The target is a lasso peptide biosynthesis PqqD family chaperone from Streptomyces.

Target sequence: MPLSVSLAPDITSTRTPGGMILLNTRTGRYWQLNETGALILEHLLAGGSCTSAVAELRIRHPEAADRVEADTKALLSSLKSAKLVTS

Starting nanobody binder, numbered sequentially along the chain: EVQLVESGGGLVQPGGSLRLSCAASGRTSSIYKMAWFRQAPGQEREFVAGIILAFSFSLYADSVRGRFTNSRDNSKNTLYLQMNSLRAEDTAVYYCAAVVEESPDISTEPSDYDYWGQGTLVTVSS

Predicted starting complex, target first:
Amino acid sequence: MPLSVSLAPDITSTRTPGGMILLNTRTGRYWQLNETGALILEHLLAGGSCTSAVAELRIRHPEAADRVEADTKALLSSLKSAKLVTS
Amino acid sequence: EVQLVESGGGLVQPGGSLRLSCAASGRTSSIYKMAWFRQAPGQEREFVAGIILAFSFSLYADSVRGRFTNSRDNSKNTLYLQMNSLRAEDTAVYYCAAVVEESPDISTEPSDYDYWGQGTLVTVSS
């Protein structure tokens, strides 16, 4: 079952060299992701699932294939905990 | 079991840059989160930046927004804090902290961190 992911209210994202910045425009707090994390979030925001994000990352980074699924799930959990995304 | 050693502090002029290092040793594979705190004379310890090591997911205090960046060297168990555009109010002893508890959030409370370094002094003088 695909899980739809959106940025939470007041959250903006900005692509940077090597990653992404997420800003809460109400509080001024911001978070940073590396390139891999940015790719995962962009995939999810485009309507992809965790499963399809994992599949794409395994293609891009076969050397890390063993950890990609666990890391992707952990990132999504952290984004939800920080109230950066809704699903 | 986990030891943290900070380095890279020093004297710098306003507008300058420094890079702090936190070298972790011991049972480093168990470290889940790391953070930088700072303490100026007469102040409480203040959160600066934190990171969940998976995907380098980082949170920064508003006071350092756009000026400080966490990064790490996966092969060396070392967390770096790049500090740019330094101001006099950044003068403090900077501490590295770590926790092994897996959880999705980055705590800004010093009491939530189990392991601490001895600190490195950063002085920004005009």

All structures and binding effects described here are computed predictions, and none has been measured.

## Trial 1: position 105

The binder's Asp105, in CDR3, only grazes the target's Ser81. Does changing Asp105 to His improve predicted binding?

No, it stays about the same, so Asp remains. His also just grazes Ser81, and a backbone hydrogen bond between binder Tyr60 and target Tyr30 is lost at no apparent cost.

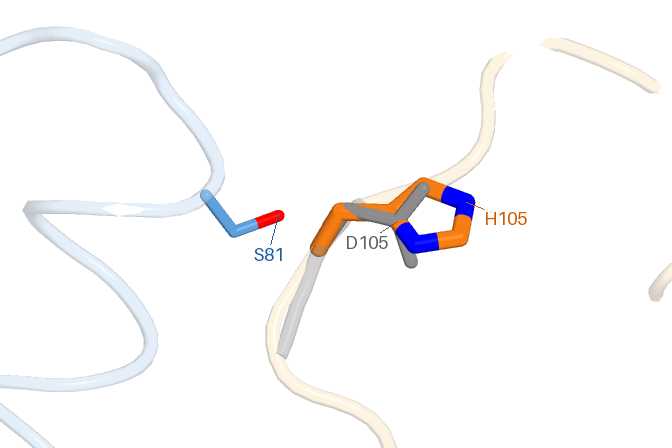
Asp105 to His beside target Ser81, with the old side chain gray, the new one orange and target residues blue. Each close-up shows one of several predicted models, with close polar atoms joined by dashes; the discussion ignores those that don't recur across predictions.

## Trial 2: position 104

The binder's Pro104, in CDR3, rests against helical target residues Ser77 and Ser81, and its backbone hydrogen-bonds to Ser78. What happens if we change Pro104 to Gln?

Predicted binding gets weaker, and Pro stays. The variant cannot be placed reliably on the target. Proline's rigid ring may hold the loop in shape against this helix.

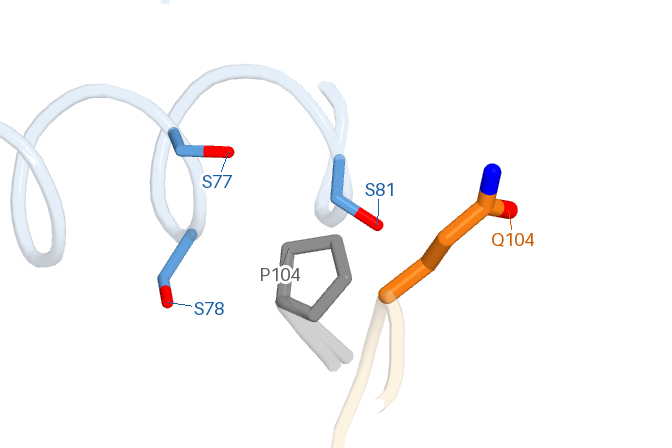
Pro104 to Gln, laid onto the earlier design's pose, with target Ser77, Ser78 and Ser81.

## Trial 3: position 102

The binder's Glu102, in CDR3, has no lasting contact with the target. Is Glu102 to Arg affinity-enhancing, affinity-reducing or neutral in the prediction?

It is predicted to be affinity-enhancing and becomes the best design so far. Arg brushes target Asp71 and Ala74, although the Tyr60 backbone bond to target Tyr30 is lost. Replacing a negative charge with a positive one near Asp71 probably helps.

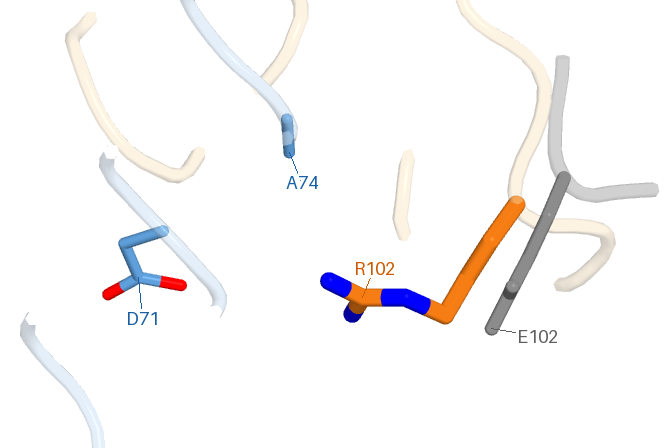
Glu102 to Arg, with target Asp71 and Ala74.

## Trial 4: position 102

The binder's Arg102 lightly touches target Asp71 and Ala74. True or false: Arg102 to Pro would outperform the best design so far.

False, it is predicted to underperform, so Arg stays. Pro keeps no steady hold on the target, probably because it lacks arginine's reach and charge.

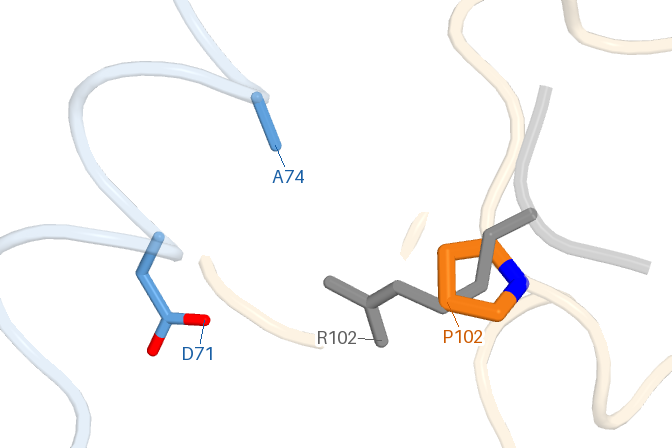
Arg102 to Pro, with target Asp71 and Ala74.

## Trial 5: position 104

The binder's Pro104 lies along target Ser77, Ser78 and Ser81. Does Pro104 to Ile give tighter predicted binding?

No, it is far weaker, and Pro is kept. No dependable binding arrangement emerges. A hydrophobic side chain apparently cannot stand in for the ring.

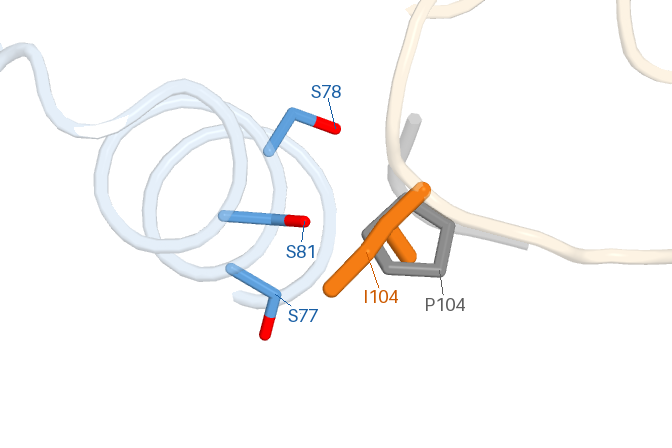
Pro104 to Ile, with target Ser77, Ser78 and Ser81.

## Trial 6: position 102

The binder's Arg102 skims target Asp71 and Ala74. What happens if we go with Arg102 to Met?

Predicted binding weakens, so Arg remains. Met brushes target Ala70 and Ala74 but not Asp71, while binder Tyr32 settles against Ala74. Met is long but uncharged, which suggests that arginine's charge matters.

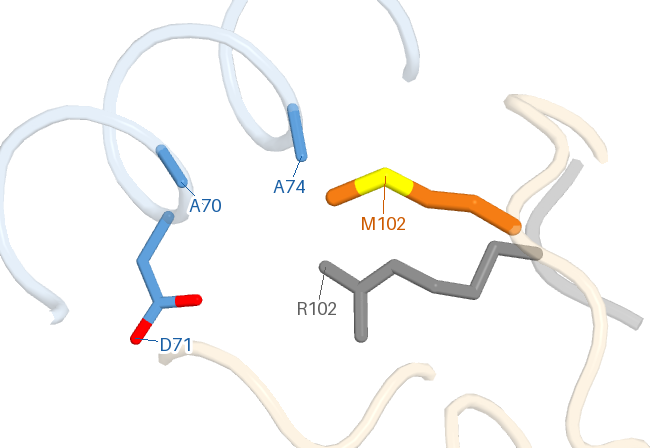
Arg102 to Met, with target Ala70, Asp71 and Ala74.

## Trial 7: position 104

The binder's Pro104 sits against target Ser77 and Ser81, with a backbone bond to Ser78. Would you classify Pro104 to Ser as enhancing, reducing or neutral for affinity?

It is predicted to be strongly affinity-reducing, and Pro stays. The variant's position on the target is uncertain. Ser is small like Pro but probably leaves the loop too flexible.

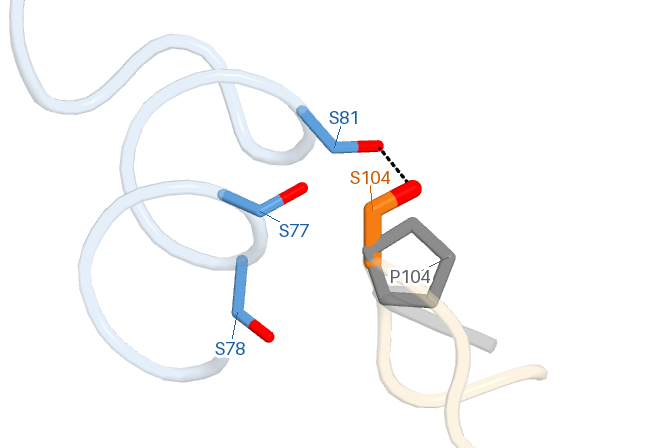
Pro104 to Ser, with target Ser77, Ser78 and Ser81.

## Trial 8: position 56

The binder's Ser56, in CDR2, leans on Asn34 in a target strand. True or false: Ser56 to Asn would beat the best design so far.

False, the two are predicted to roughly tie, so Ser stays. Asn makes the same contact, and binder Gly66 gains a backbone hydrogen bond to target Tyr30. Either small polar residue seems to fit.

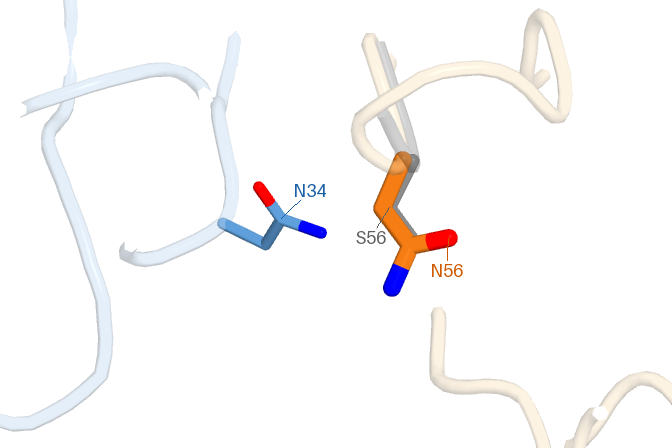
Ser56 to Asn, with target Asn34.

## Trial 9: position 105

The binder's Asp105 makes only glancing contact with target Ser81. Does Asp105 to Gln make the binder bind better?

Yes, predicted binding goes up, and Gln joins Arg102 in the best design so far. Gln hydrogen-bonds to Ser81, while binder Pro104 nestles against target Ser78 and binder Gly66 gains a backbone bond to target Tyr30. The longer side chain may suit the helix better, though the bond to Ser81 need not be the cause.

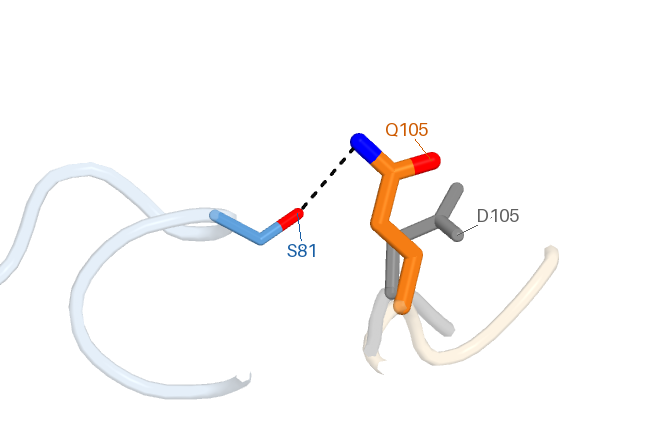
Asp105 to Gln, with target Ser81.

## Trial 10: position 55

The binder's Phe55, in CDR2, sits among helical target residues Thr36, Gly37, Ile40, Asp71, Thr72 and Leu75, and pairs backbone to backbone with Asn34. What happens if we change Phe55 to Gly?

Predicted binding gets much weaker, and Phe is retained. The variant finds no reliable placement. Removing the ring probably empties a pocket that anchors the binder.

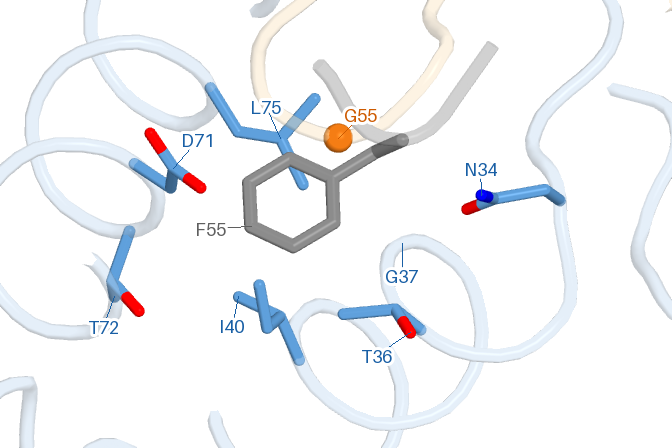
Phe55 to Gly, with target Asn34, Thr36, Gly37, Ile40, Asp71, Thr72 and Leu75.

## Trial 11: position 32

The binder's Tyr32, in CDR1, just reaches target Ala74. Is Tyr32 to Gly affinity-enhancing, affinity-reducing or neutral?

It is predicted to reduce affinity sharply, so Tyr stays. Gly has no steady target contact, but losing so light a touch hardly explains the drop. The ring may support the binder's own loops.

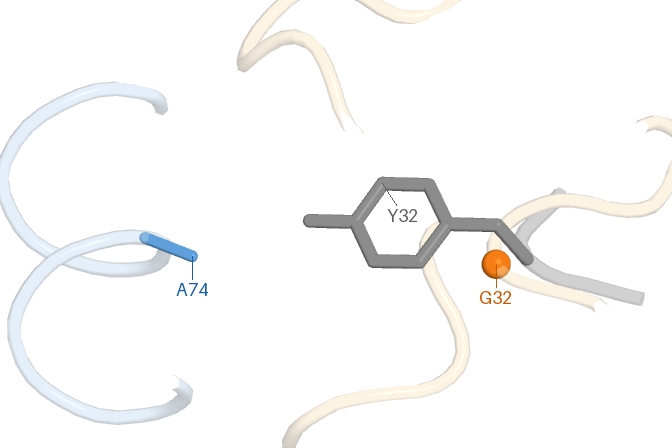
Tyr32 to Gly, with target Ala74.

## Trial 12: position 59

The binder's Leu59, in CDR2, lies against target strand residues Arg29 and Trp31. True or false: Leu59 to Ile would outperform the best design so far.

False, predicted binding is about equal, and Leu remains. Ile loses Arg29 but keeps Trp31, so hydrophobic contact with the tryptophan may be what counts.

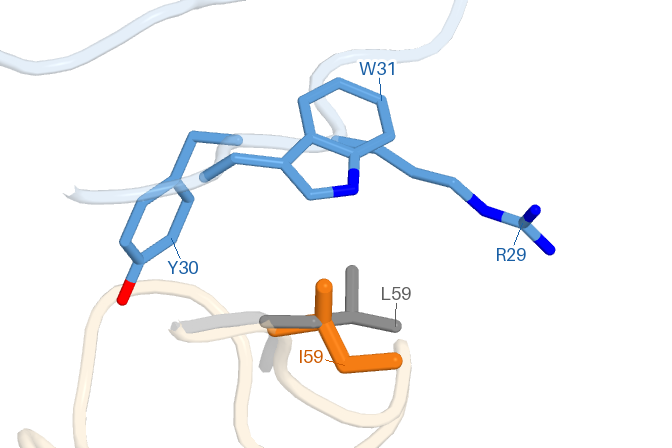
Leu59 to Ile, with target Arg29, Tyr30 and Trp31.

## Trial 13: position 58

The binder's Ser58, in CDR2, shares a backbone hydrogen bond with target Gln32. Does Ser58 to Asn improve binding?

No, predicted binding is far worse, and Ser stays. Asn keeps the bond and presses against Gln32. Binder Phe55 and Tyr60 gain backbone bonds to target Asn34 and Tyr30 respectively, while binder Leu59 loses target Arg29. These contacts do not explain the drop, though the larger side chain may strain the strand pairing.

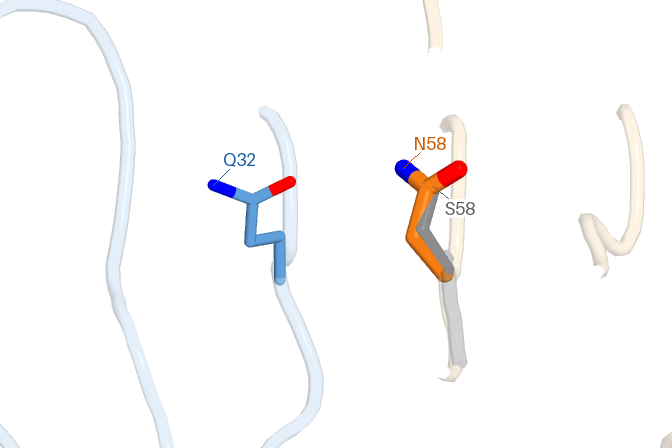
Ser58 to Asn, with target Gln32.

## Trial 14: position 104

The binder's Pro104 now rests on target Ser77, Ser78 and Ser81, keeping its backbone bond to Ser78. What happens with Pro104 to Asn?

Predicted binding falls steeply, and Pro is kept. The variant cannot be positioned with confidence. Like Gln, Ile and Ser, Asn lacks the ring that probably shapes this loop.

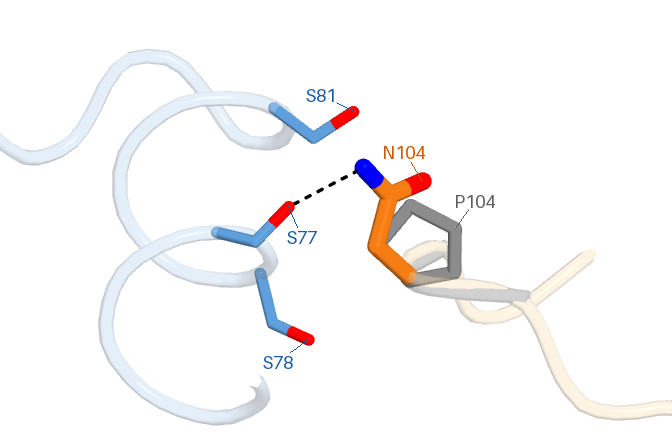
Pro104 to Asn, with target Ser77, Ser78 and Ser81.

## Trial 15: position 108

The binder's Thr108, in CDR3, makes no consistent target contact. Would you classify Thr108 to Glu as enhancing, reducing or neutral for affinity?

It is predicted to be affinity-enhancing, and Glu joins the best design so far. It forms a salt bridge with target Arg29, and binder Phe57 gains contact with target Leu75. The longer, negative side chain likely helps by reaching an opposite charge.

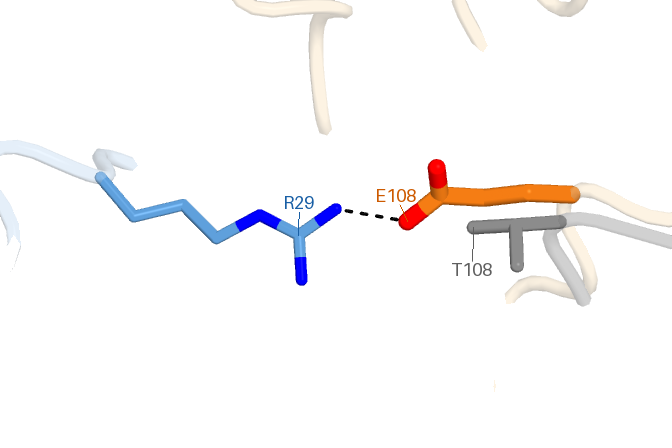
Thr108 to Glu, with target Arg29.

## Trial 16: position 56

The binder's Ser56 rests against target Asn34. True or false: Ser56 to Gly would beat the best design so far.

False, it is predicted to do worse, so Ser stays. Gly only skims target Gln32, Leu33 and Asn34. Since Asn was tolerated, having a side chain here probably secures the contact or steadies the backbone.

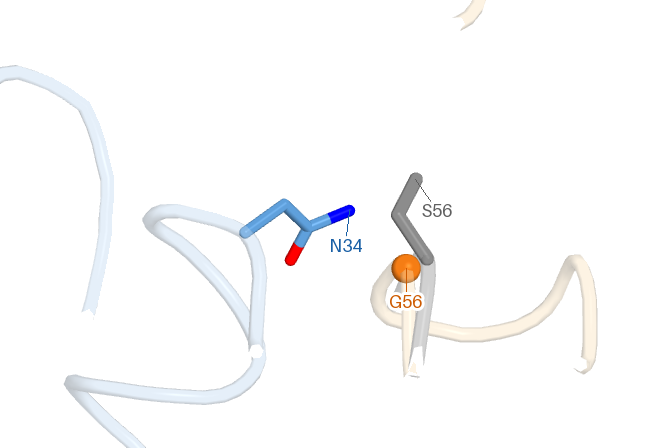
Ser56 to Gly, with target Asn34.

## Trial 17: position 105

The binder's Gln105 lies against target Ser81 and hydrogen-bonds to it. Does Gln105 to Glu strengthen binding?

No, predicted binding stays about the same, and Gln remains. Glu only grazes Ser81, so the hydrogen bond seems dispensable. The length that Gln and Glu share may matter more than charge.

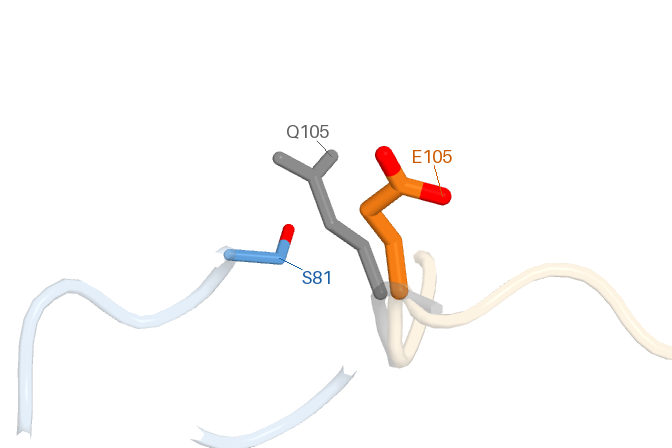
Gln105 to Glu, with target Ser81.

## What this target wants

The best design overall carries Glu102 to Arg, Asp105 to Gln and Thr108 to Glu. It is predicted to bind far better than the start, with moderate confidence in the modelled interface.

Final sequence: EVQLVESGGGLVQPGGSLRLSCAASGRTSSIYKMAWFRQAPGQEREFVAGIILAFSFSLYADSVRGRFTNSRDNSKNTLYLQMNSLRAEDTAVYYCAAVVERSPQISEEPSDYDYWGQGTLVTVSS

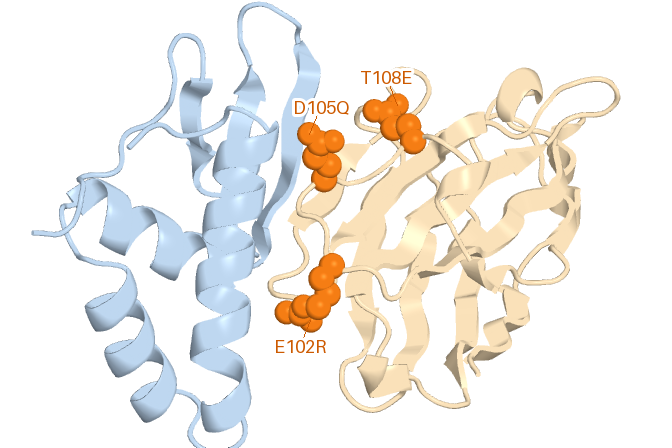
The final complex, with the target pale blue, the binder pale orange and side chains that differ from the start as orange spheres.

The predictions favor a CDR2 that pairs its backbone with the target strand at Gln32 and Asn34 and anchors the Phe55 ring among the target's helices. Binder Phe57 covers a hydrophobic patch including target Trp31, Leu33, Leu75, Leu79 and Leu84, and binder Tyr60, Arg65 and Gly66 meet the strand around target Tyr30, though these positions were never varied. Binder position 56 suits Ser or Asn, 58 favors Ser, and 59 accepts Leu or Ile.

In CDR3, the predictions favor Pro104 against the target helix, Gln or Glu at 105 beside target Ser81, and Glu108 opposite target Arg29. They also favor Arg102, perhaps for its charge near target Asp71, although it is not a steady contact in the final model.

They disfavor replacing the binder's Pro104, putting Pro or Met at 102, enlarging Ser58 to Asn, and cutting Tyr32, Phe55 or Ser56 down to Gly.